# Shaping an antibody against a bacterial immunity protein

Our target is immunity protein 22 of a polymorphic toxin system from Gammaproteobacteria: MNEQKTIPRSVWYGLDGKSYDSIAQELNSEDPLSRKWAAIYAIYKYKFLTNDPFRYYDFINNSKNSRYAIIIFSVPIETLETSDGIDDRDINIENFEELNSEEEINSFLKNNQVNPELFTAPWRCDYPL

Our starting binder is an antibody Fv: VH: QVQLVQSGAEVKKPGSSVKVSCKASGGSIIGGSIHWVRQAPGQGLEWIGRIIPALDITNYNQKFKGRATITADKSTSTAYMELSSLRSEDTAVYYCARTKYASSGYLAYWGQGTLVTVSS VL: QIQLTQSPSSLSASVGDRVTITCSASSSVEPMYWYQQKPGKAPKAWIYYTSRLQSGVPSRFSGSGSGTDYTLTISSLQPEDFATYYCQQVEGETFTFGGGTKVEIK

This is the structural model for those sequences.
Amino acid sequence: MNEQKTIPRSVWYGLDGKSYDSIAQELNSEDPLSRKWAAIYAIYKYKFLTNDPFRYYDFINNSKNSRYAIIIFSVPIETLETSDGIDDRDINIENFEELNSEEEINSFLKNNQVNPELFTAPWRCDYPL
Amino acid sequence: QVQLVQSGAEVKKPGSSVKVSCKASGGSIIGGSIHWVRQAPGQGLEWIGRIIPALDITNYNQKFKGRATITADKSTSTAYMELSSLRSEDTAVYYCARTKYASSGYLAYWGQGTLVTVSS
Amino acid sequence: QIQLTQSPSSLSASVGDRVTITCSASSSVEPMYWYQQKPGKAPKAWIYYTSRLQSGVPSRFSGSGSGTDYTLTISSLQPEDFATYYCQQVEGETFTFGGGTKVEIK
Repeated sequence: MNEQKTIPRSVWYGLDGKSYDSIAQELNSEDPLSRKWAAIYAIYKYKFLTNDPFRYYDFINNSKNSRYAIIIFSVPIETLETSDGIDDRDINIENFEELNSEEEINSFLKNNQVNPELFTAPWRCDYPL
Repeated sequence: QVQLVQSGAEVKKPGSSVKVSCKASGGSIIGGSIHWVRQAPGQGLEWIGRIIPALDITNYNQKFKGRATITADKSTSTAYMELSSLRSEDTAVYYCARTKYASSGYLAYWGQGTLVTVSS
Repeated sequence: QIQLTQSPSSLSASVGDRVTITCSASSSVEPMYWYQQKPGKAPKAWIYYTSRLQSGVPSRFSGSGSGTDYTLTISSLQPEDFATYYCQQVEGETFTFGGGTKVEIK
């Protein structure tokens, strides 16, 4: 088997267990007035209730038939500093895919030049979602 | 804008239970996690546990496992913490606190506190 | 379970003094959060992500550190800074507070 970079095992098992709803890393932002992240969501763990169809962010709600979703997005720094939270309107999506395996996630990360070894628990990278 | 309003002070007998409420209002439509923190007279802050209402996930400080129960009613934007088998050392101010984001470790918003007195 | 030890537990200082509060973790943590609490009041969010000031916190406050050792510094103590300061960390699903440092004005 060829060796390739993967998400750290403790981080991945935190996502694919009950510890985290997402994992993330901060990315370099081309816009100095924005901050940028990549995040992976274990969509299969989410409850999609018919009486609360807007419970989650739009990208999560629209991914309900997949095991995972991955998003690359930015948020203006002013919004991060002044708001009480982030709405769908504040999320500037740069890339997004619904995925069903870690192998598909690794392909997306490679294609977008995102280092899988840098994923962490969301609070370790000041993740805003 | 986010405001947390807690239920009023309570006096309880040893062996009973108390249920404190925390009503959240304002802010983003997607909330953070709700945490419960207590402070005994003259002492520091002690984390009890949390709930992520959007996922119905709870986690507890092991010290309180089996005695504390944290729930949320999303329709009323209210979280609850119930502590059973009360003892005099459970006398404290009980705070609810909310993170700015669901995934954050930062308790950005705090309720006013609820004094619970356990005495015979 | 990670333990946070704050030092000193209390201190007295004069207006204008530089004050340093430390928070030591039993194993490596990152980031660290800080809260200010005045008597009879709820805690206030003060410093997040180790070094970032909450909106409205005066620039005389700063946070720093990494690994097991973190500090909160007040460069020139003011009368309104009289309070107890708590550090806090999260690891896995568990939140832990330090024991607090009470700052008194001479």

The site consists mostly of loops. The heavy chain meets the target around Arg55 and along the acidic stretch from Asp84 to Asp87, while the light chain covers Trp123 to Asp126. Binder residues carry H: or L: for the heavy or light chain, and target residues have no prefix. Numbering runs sequentially along each chain. Every structure and outcome here comes from computation, and nothing has been measured.

Each step alters the best design so far, which we call the reference.

## 1. L:Pro31Trp

We begin in CDR-L1 with L:Pro31Trp, replacing a proline that only grazes Trp123 and Arg124. The variant ranks far lower and has no dependable placement on the target. Tryptophan may be too bulky, or the loop may need proline's rigidity.

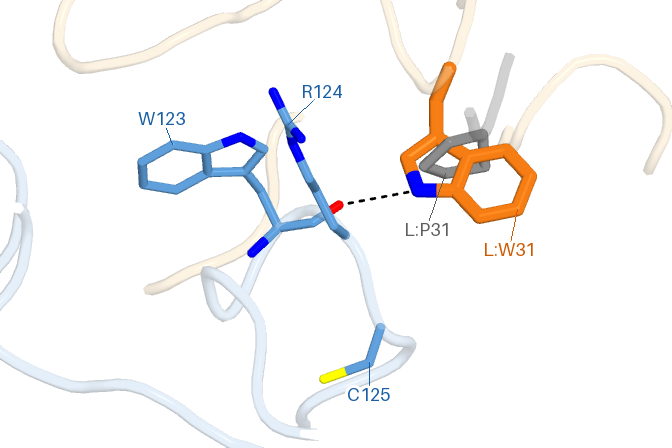
L:Pro31Trp, with the old side chain gray, the new one orange, and target Trp123, Arg124 and Cys125 blue. These views use one predicted model apiece and draw its polar contacts as dashes; the text follows the consensus of the predictions, so the two can differ.

## 2. H:Ile30Leu and H:Lys100Pro

Next come H:Ile30Leu and H:Lys100Pro together. The isoleucine rests against Tyr57, and the lysine, in CDR-H3, hydrogen-bonds to the Leu80 backbone. The predicted loss is large, and the binding mode becomes uncertain. Proline cannot donate that bond, though either change could be responsible.

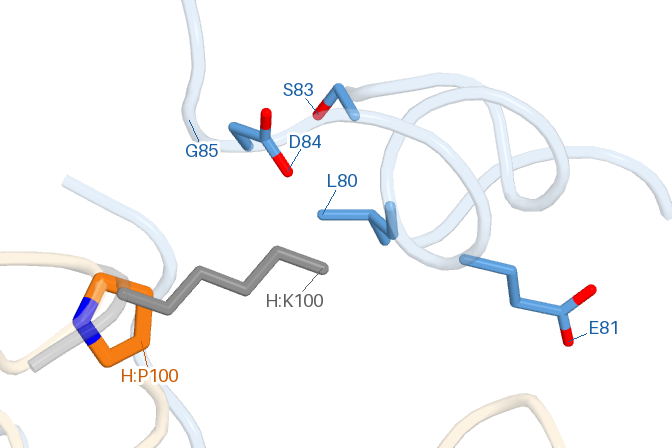
H:Lys100Pro overlaid on the reference pose, near target Leu80, Ser83 and Asp84.

## 3. L:Pro31Asn

L:Pro31Asn puts a modest polar residue in place of the proline beside Trp123 and Arg124. This is a much poorer predicted binder, with no reliable pose. Bulk alone cannot explain both replacements, so proline probably helps shape the loop.

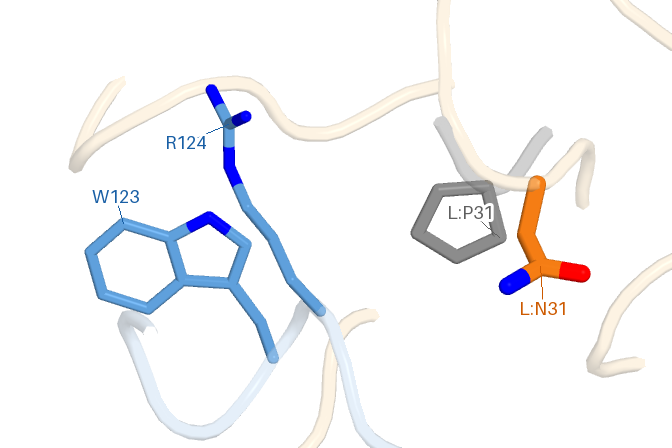
L:Pro31Asn beside target Trp123 and Arg124.

## 4. H:Tyr101Leu

In CDR-H3, H:Tyr101Leu replaces a ring lying against Gly85, Ile86 and Pro128. Predicted affinity decreases sharply, and the new contacts cannot be trusted. Leucine is hydrophobic but may lack the broad, flat face needed to span these target loops.

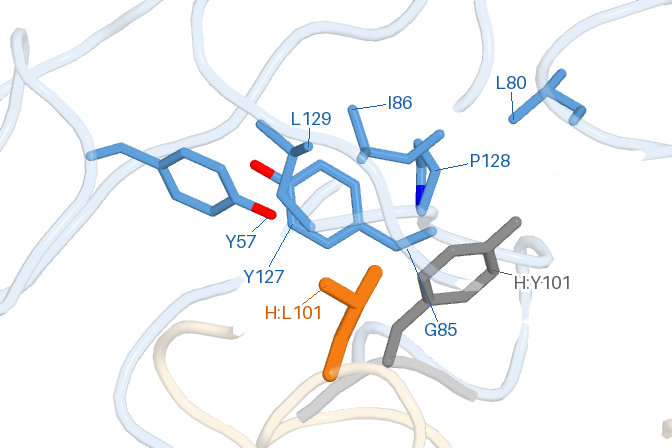
H:Tyr101Leu among target Gly85, Ile86 and Pro128.

## 5. L:Glu93Asn

L:Glu93Asn changes a CDR-L3 glutamate that just brushes Lys18 and Ser19. The design ranks higher and becomes the reference. Asparagine hydrogen-bonds to the Ser19 backbone and settles against Trp123. Its shorter, neutral amide can donate hydrogen bonds as well as accept them, which likely suits this exposed backbone.

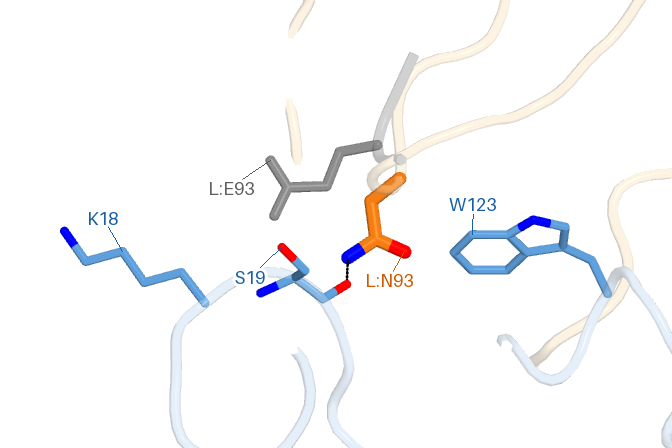
L:Glu93Asn with target Lys18, Ser19 and Trp123.

## 6. H:Arg98Asp

H:Arg98Asp reverses the charge of a CDR-H3 residue that hydrogen-bonds to the Asp84 backbone. The variant is predicted to bind far worse, and its position on the target is unresolved. Aspartate plausibly both forfeits the bond and repels the acidic loop.

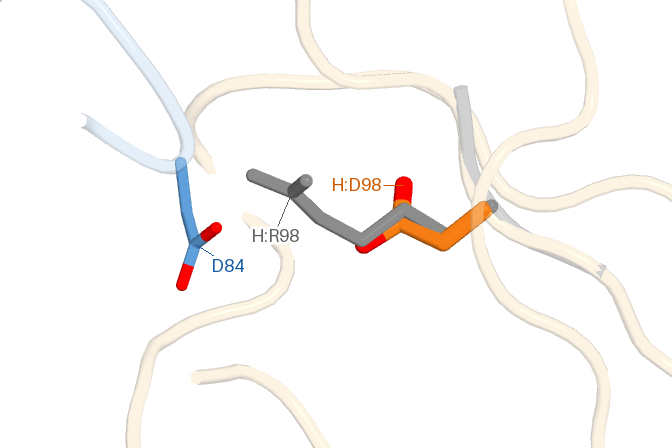
H:Arg98Asp overlaid on the reference pose, beside target Asp84.

## 7. H:Gly31Asn and L:Glu91Thr

This step combines H:Gly31Asn, at a CDR-H1 glycine skimming Gly85, with L:Glu91Thr, at a CDR-L3 glutamate salt-bridged to Arg124. We get a predicted gain, and both changes carry forward.

The asparagine sits against Gly85, while the threonine gives up the salt bridge and hardly reaches Trp123. Elsewhere, H:Ile30 and H:Lys74 pick up contact with Phe54, and H:Val2 loses its backbone hydrogen bond to Asp84. Closer heavy-chain packing may outweigh the losses, but this step cannot separate the two changes.

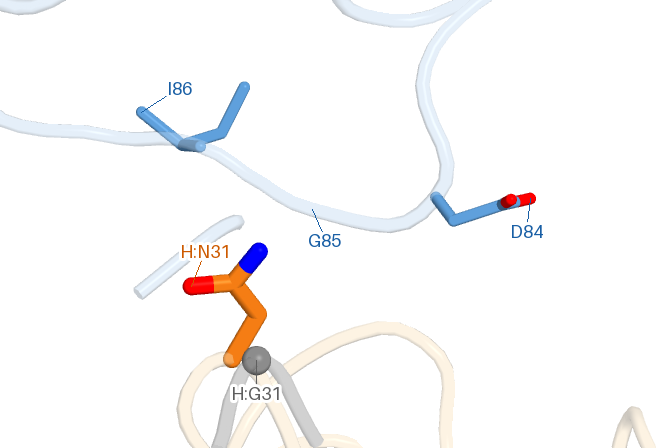
H:Gly31Asn near target Asp84, Gly85 and Ile86.

## 8. H:Lys100Gly and L:Tyr49Leu

Now consider H:Lys100Gly with L:Tyr49Leu. In the reference, the lysine bonds to the Leu80 and Ser83 backbones and leans on Asp84. The CDR-L2 tyrosine bonds to the Arg124 backbone and covers Arg124, Cys125 and Asp126. The pair ranks far lower, leaving no credible arrangement of the complex. Both chains give up well-connected side chains, and either loss might suffice.

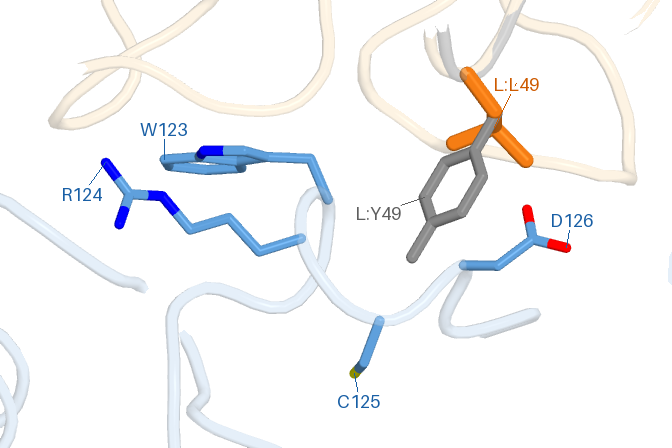
L:Tyr49Leu overlaid on the reference pose, with target Trp123 through Asp126.

## 9. H:Arg50Leu

H:Arg50Leu replaces a CDR-H2 arginine that forms a salt bridge with Asp21. A large predicted loss follows. Leucine finds no lasting partner, H:Ile57 leaves Asp21, and H:Ile30 and H:Lys74 leave Phe54. Backbone hydrogen bonds appear from H:Val2 to Asp84 and H:Pro53 to Arg55, along with a salt bridge from H:Asp56 to Lys47. These evidently fail to compensate, suggesting that the arginine anchors the heavy chain.

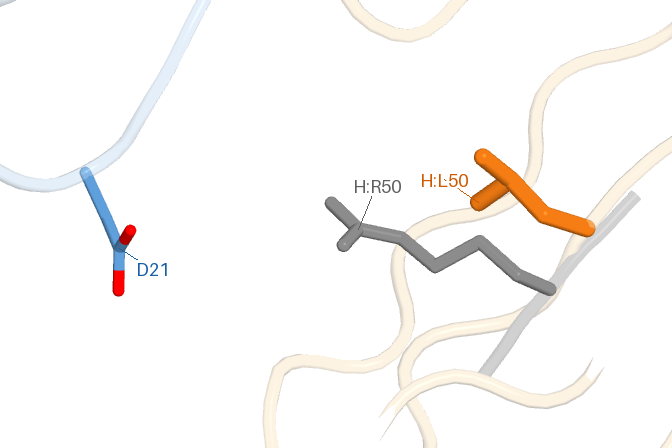
H:Arg50Leu beside target Asp21.

## 10. H:Lys100Asn

H:Lys100Asn alters only the lysine that reaches Leu80, Ser83 and Asp84. Predicted affinity decreases steeply, and no clear pose emerges. Here the lysine's importance is isolated: asparagine can donate hydrogen bonds, but presumably lacks the necessary reach or positive charge.

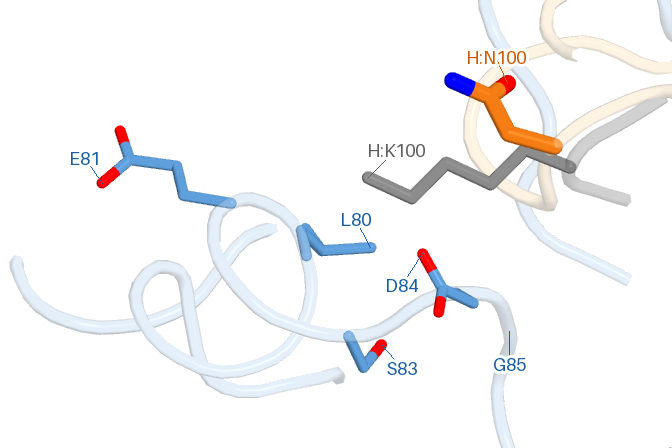
H:Lys100Asn overlaid on the reference pose, near target Leu80, Ser83 and Asp84.

## 11. H:Ile57His and H:Lys100Tyr

H:Ile57His replaces a CDR-H2 residue resting on Asp21, while H:Lys100Tyr puts a ring where lysine bonds to Leu80 and Ser83. The result is a far poorer predicted binder of uncertain placement. That fits a need for lysine, although histidine may contribute to the loss.

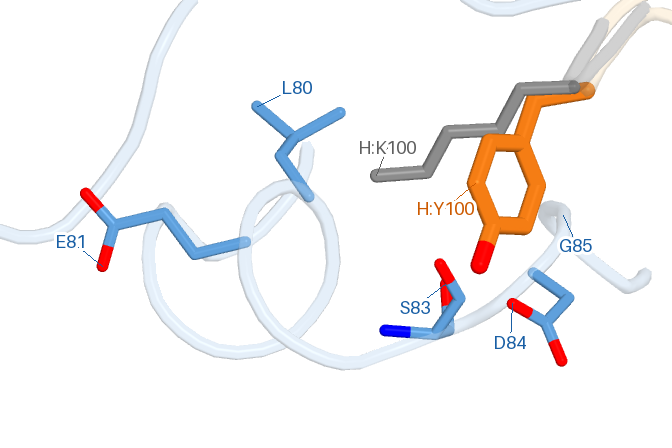
H:Lys100Tyr overlaid on the reference pose, with target Leu80, Ser83 and Asp84.

## 12. H:Tyr101Ile

With H:Tyr101Ile we revisit the tyrosine against Gly85, Ile86 and Pro128, which now also hydrogen-bonds to the Leu80 backbone. The variant ranks much lower and cannot be positioned reliably. Neither aliphatic replacement serves, so the ring, its hydroxyl or both seem important.

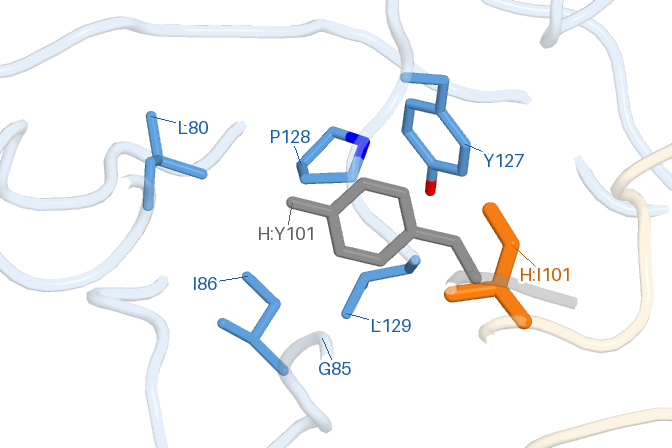
H:Tyr101Ile among target Leu80, Gly85, Ile86 and Pro128.

## 13. L:Thr91Glu

L:Thr91Glu returns the threonine at the edge of Trp123 to the original glutamate. Predicted affinity increases, and this is our new reference. Glutamate recovers the Arg124 salt bridge and hydrogen-bonds to Tyr20. We can now infer that H:Gly31Asn drives the gain in step 7, despite the threonine.

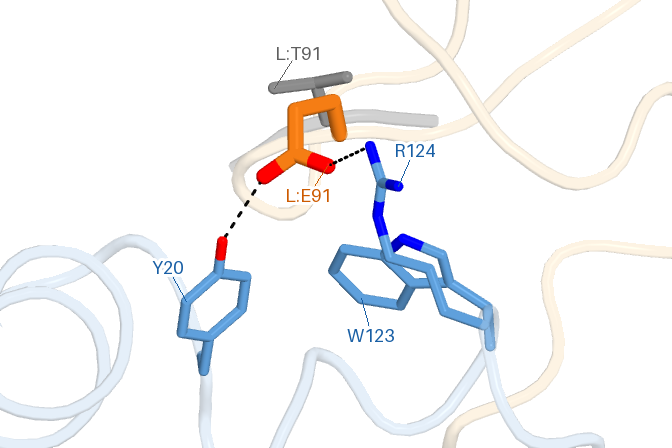
L:Thr91Glu with target Tyr20, Trp123 and Arg124.

## 14. L:Gly92Phe

Next door, L:Gly92Phe adds a ring where glycine lightly meets Lys18, Ser19, Tyr20 and Trp123. The ranking is essentially unchanged, so we keep the reference. Phenylalanine lies against Ser19, but L:Pro31 loses its packing against Trp123 and L:Glu91 its bond to Tyr20. These effects may roughly cancel.

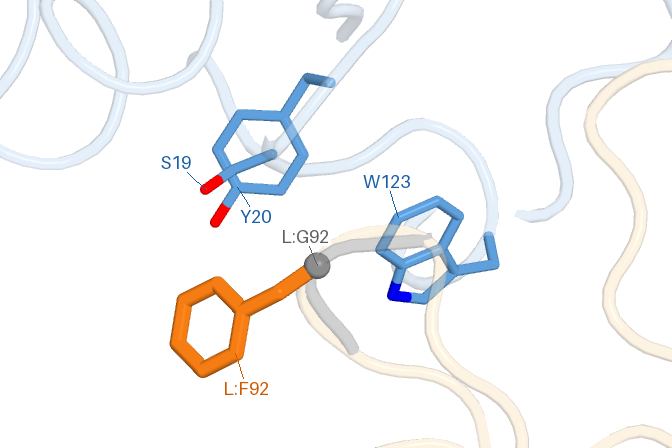
L:Gly92Phe near target Ser19, Tyr20 and Trp123.

## 15. H:Asn31Ala

H:Asn31Ala trims an asparagine that by now hydrogen-bonds to Asp87 and the Ile86 backbone. The design is predicted to bind worse. Alanine makes no persistent contact, and H:Tyr101 parts from Leu129, although H:Val2 regains its bond to Asp84. Since glycine also ranks below asparagine, the amide's bonds probably matter.

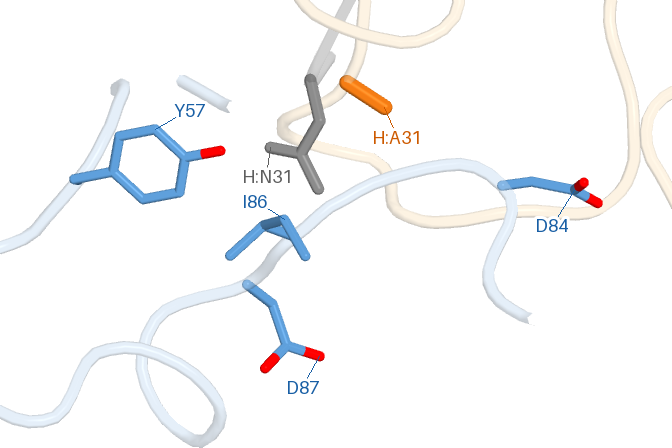
H:Asn31Ala with target Tyr57, Asp84, Ile86 and Asp87.

## 16. L:Glu91Trp

L:Glu91Trp exchanges the glutamate engaging Tyr20 and Arg124 for a large aromatic residue. It ranks lower. Tryptophan makes only glancing contact with Trp123 and, like threonine, probably suffers from having no negative charge to offer Arg124.

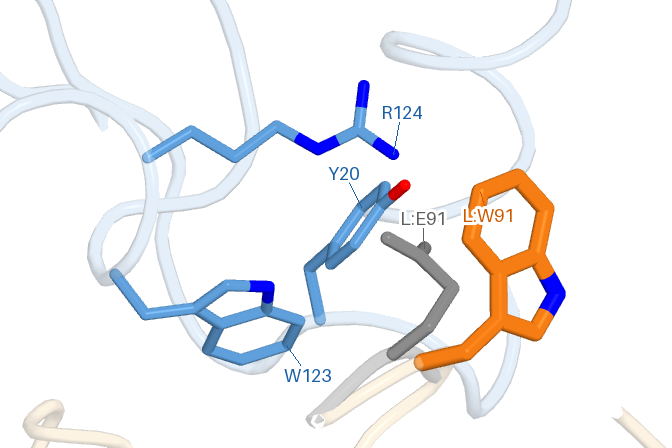
L:Glu91Trp beside target Tyr20, Trp123 and Arg124.

## What this target wants

The best design overall comes from step 13: VH: QVQLVQSGAEVKKPGSSVKVSCKASGGSIINGSIHWVRQAPGQGLEWIGRIIPALDITNYNQKFKGRATITADKSTSTAYMELSSLRSEDTAVYYCARTKYASSGYLAYWGQGTLVTVSS VL: QIQLTQSPSSLSASVGDRVTITCSASSSVEPMYWYQQKPGKAPKAWIYYTSRLQSGVPSRFSGSGSGTDYTLTISSLQPEDFATYYCQQVEGNTFTFGGGTKVEIK

It differs from the start only by H:Gly31Asn and L:Glu93Asn, yet ranks far higher, and its interface is predicted with confidence.

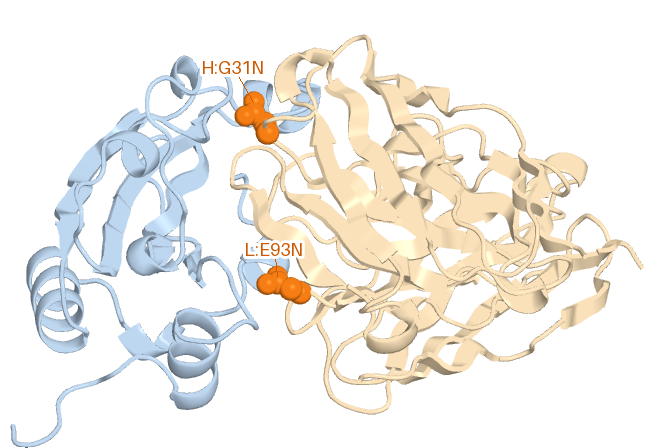
The final complex, with the target pale blue, the binder pale orange, and H:Asn31 and L:Asn93 as orange spheres.

The predictions favor hydrogen-bond donors facing the target's exposed backbone. Around Asp84, that means long, positive side chains at H:Arg98 and H:Lys100. Near Ile86 and Ser19, it means compact amides at H:Asn31 and L:Asn93.

They also favor matched charges, with H:Arg50 opposite Asp21 and L:Glu91 opposite Arg124, and an aromatic face at H:Tyr101 between Ile86 and Pro128. L:Tyr49 looks worth keeping against Arg124, although it is never changed alone.

To preserve predicted affinity, avoid removing or reversing those charges, substituting an aliphatic residue for H:Tyr101, or replacing L:Pro31, which seems to matter more than its modest contacts suggest. Added aromatic bulk in the light-chain loops brings no predicted gain at any position tried, whereas a well-placed amide does.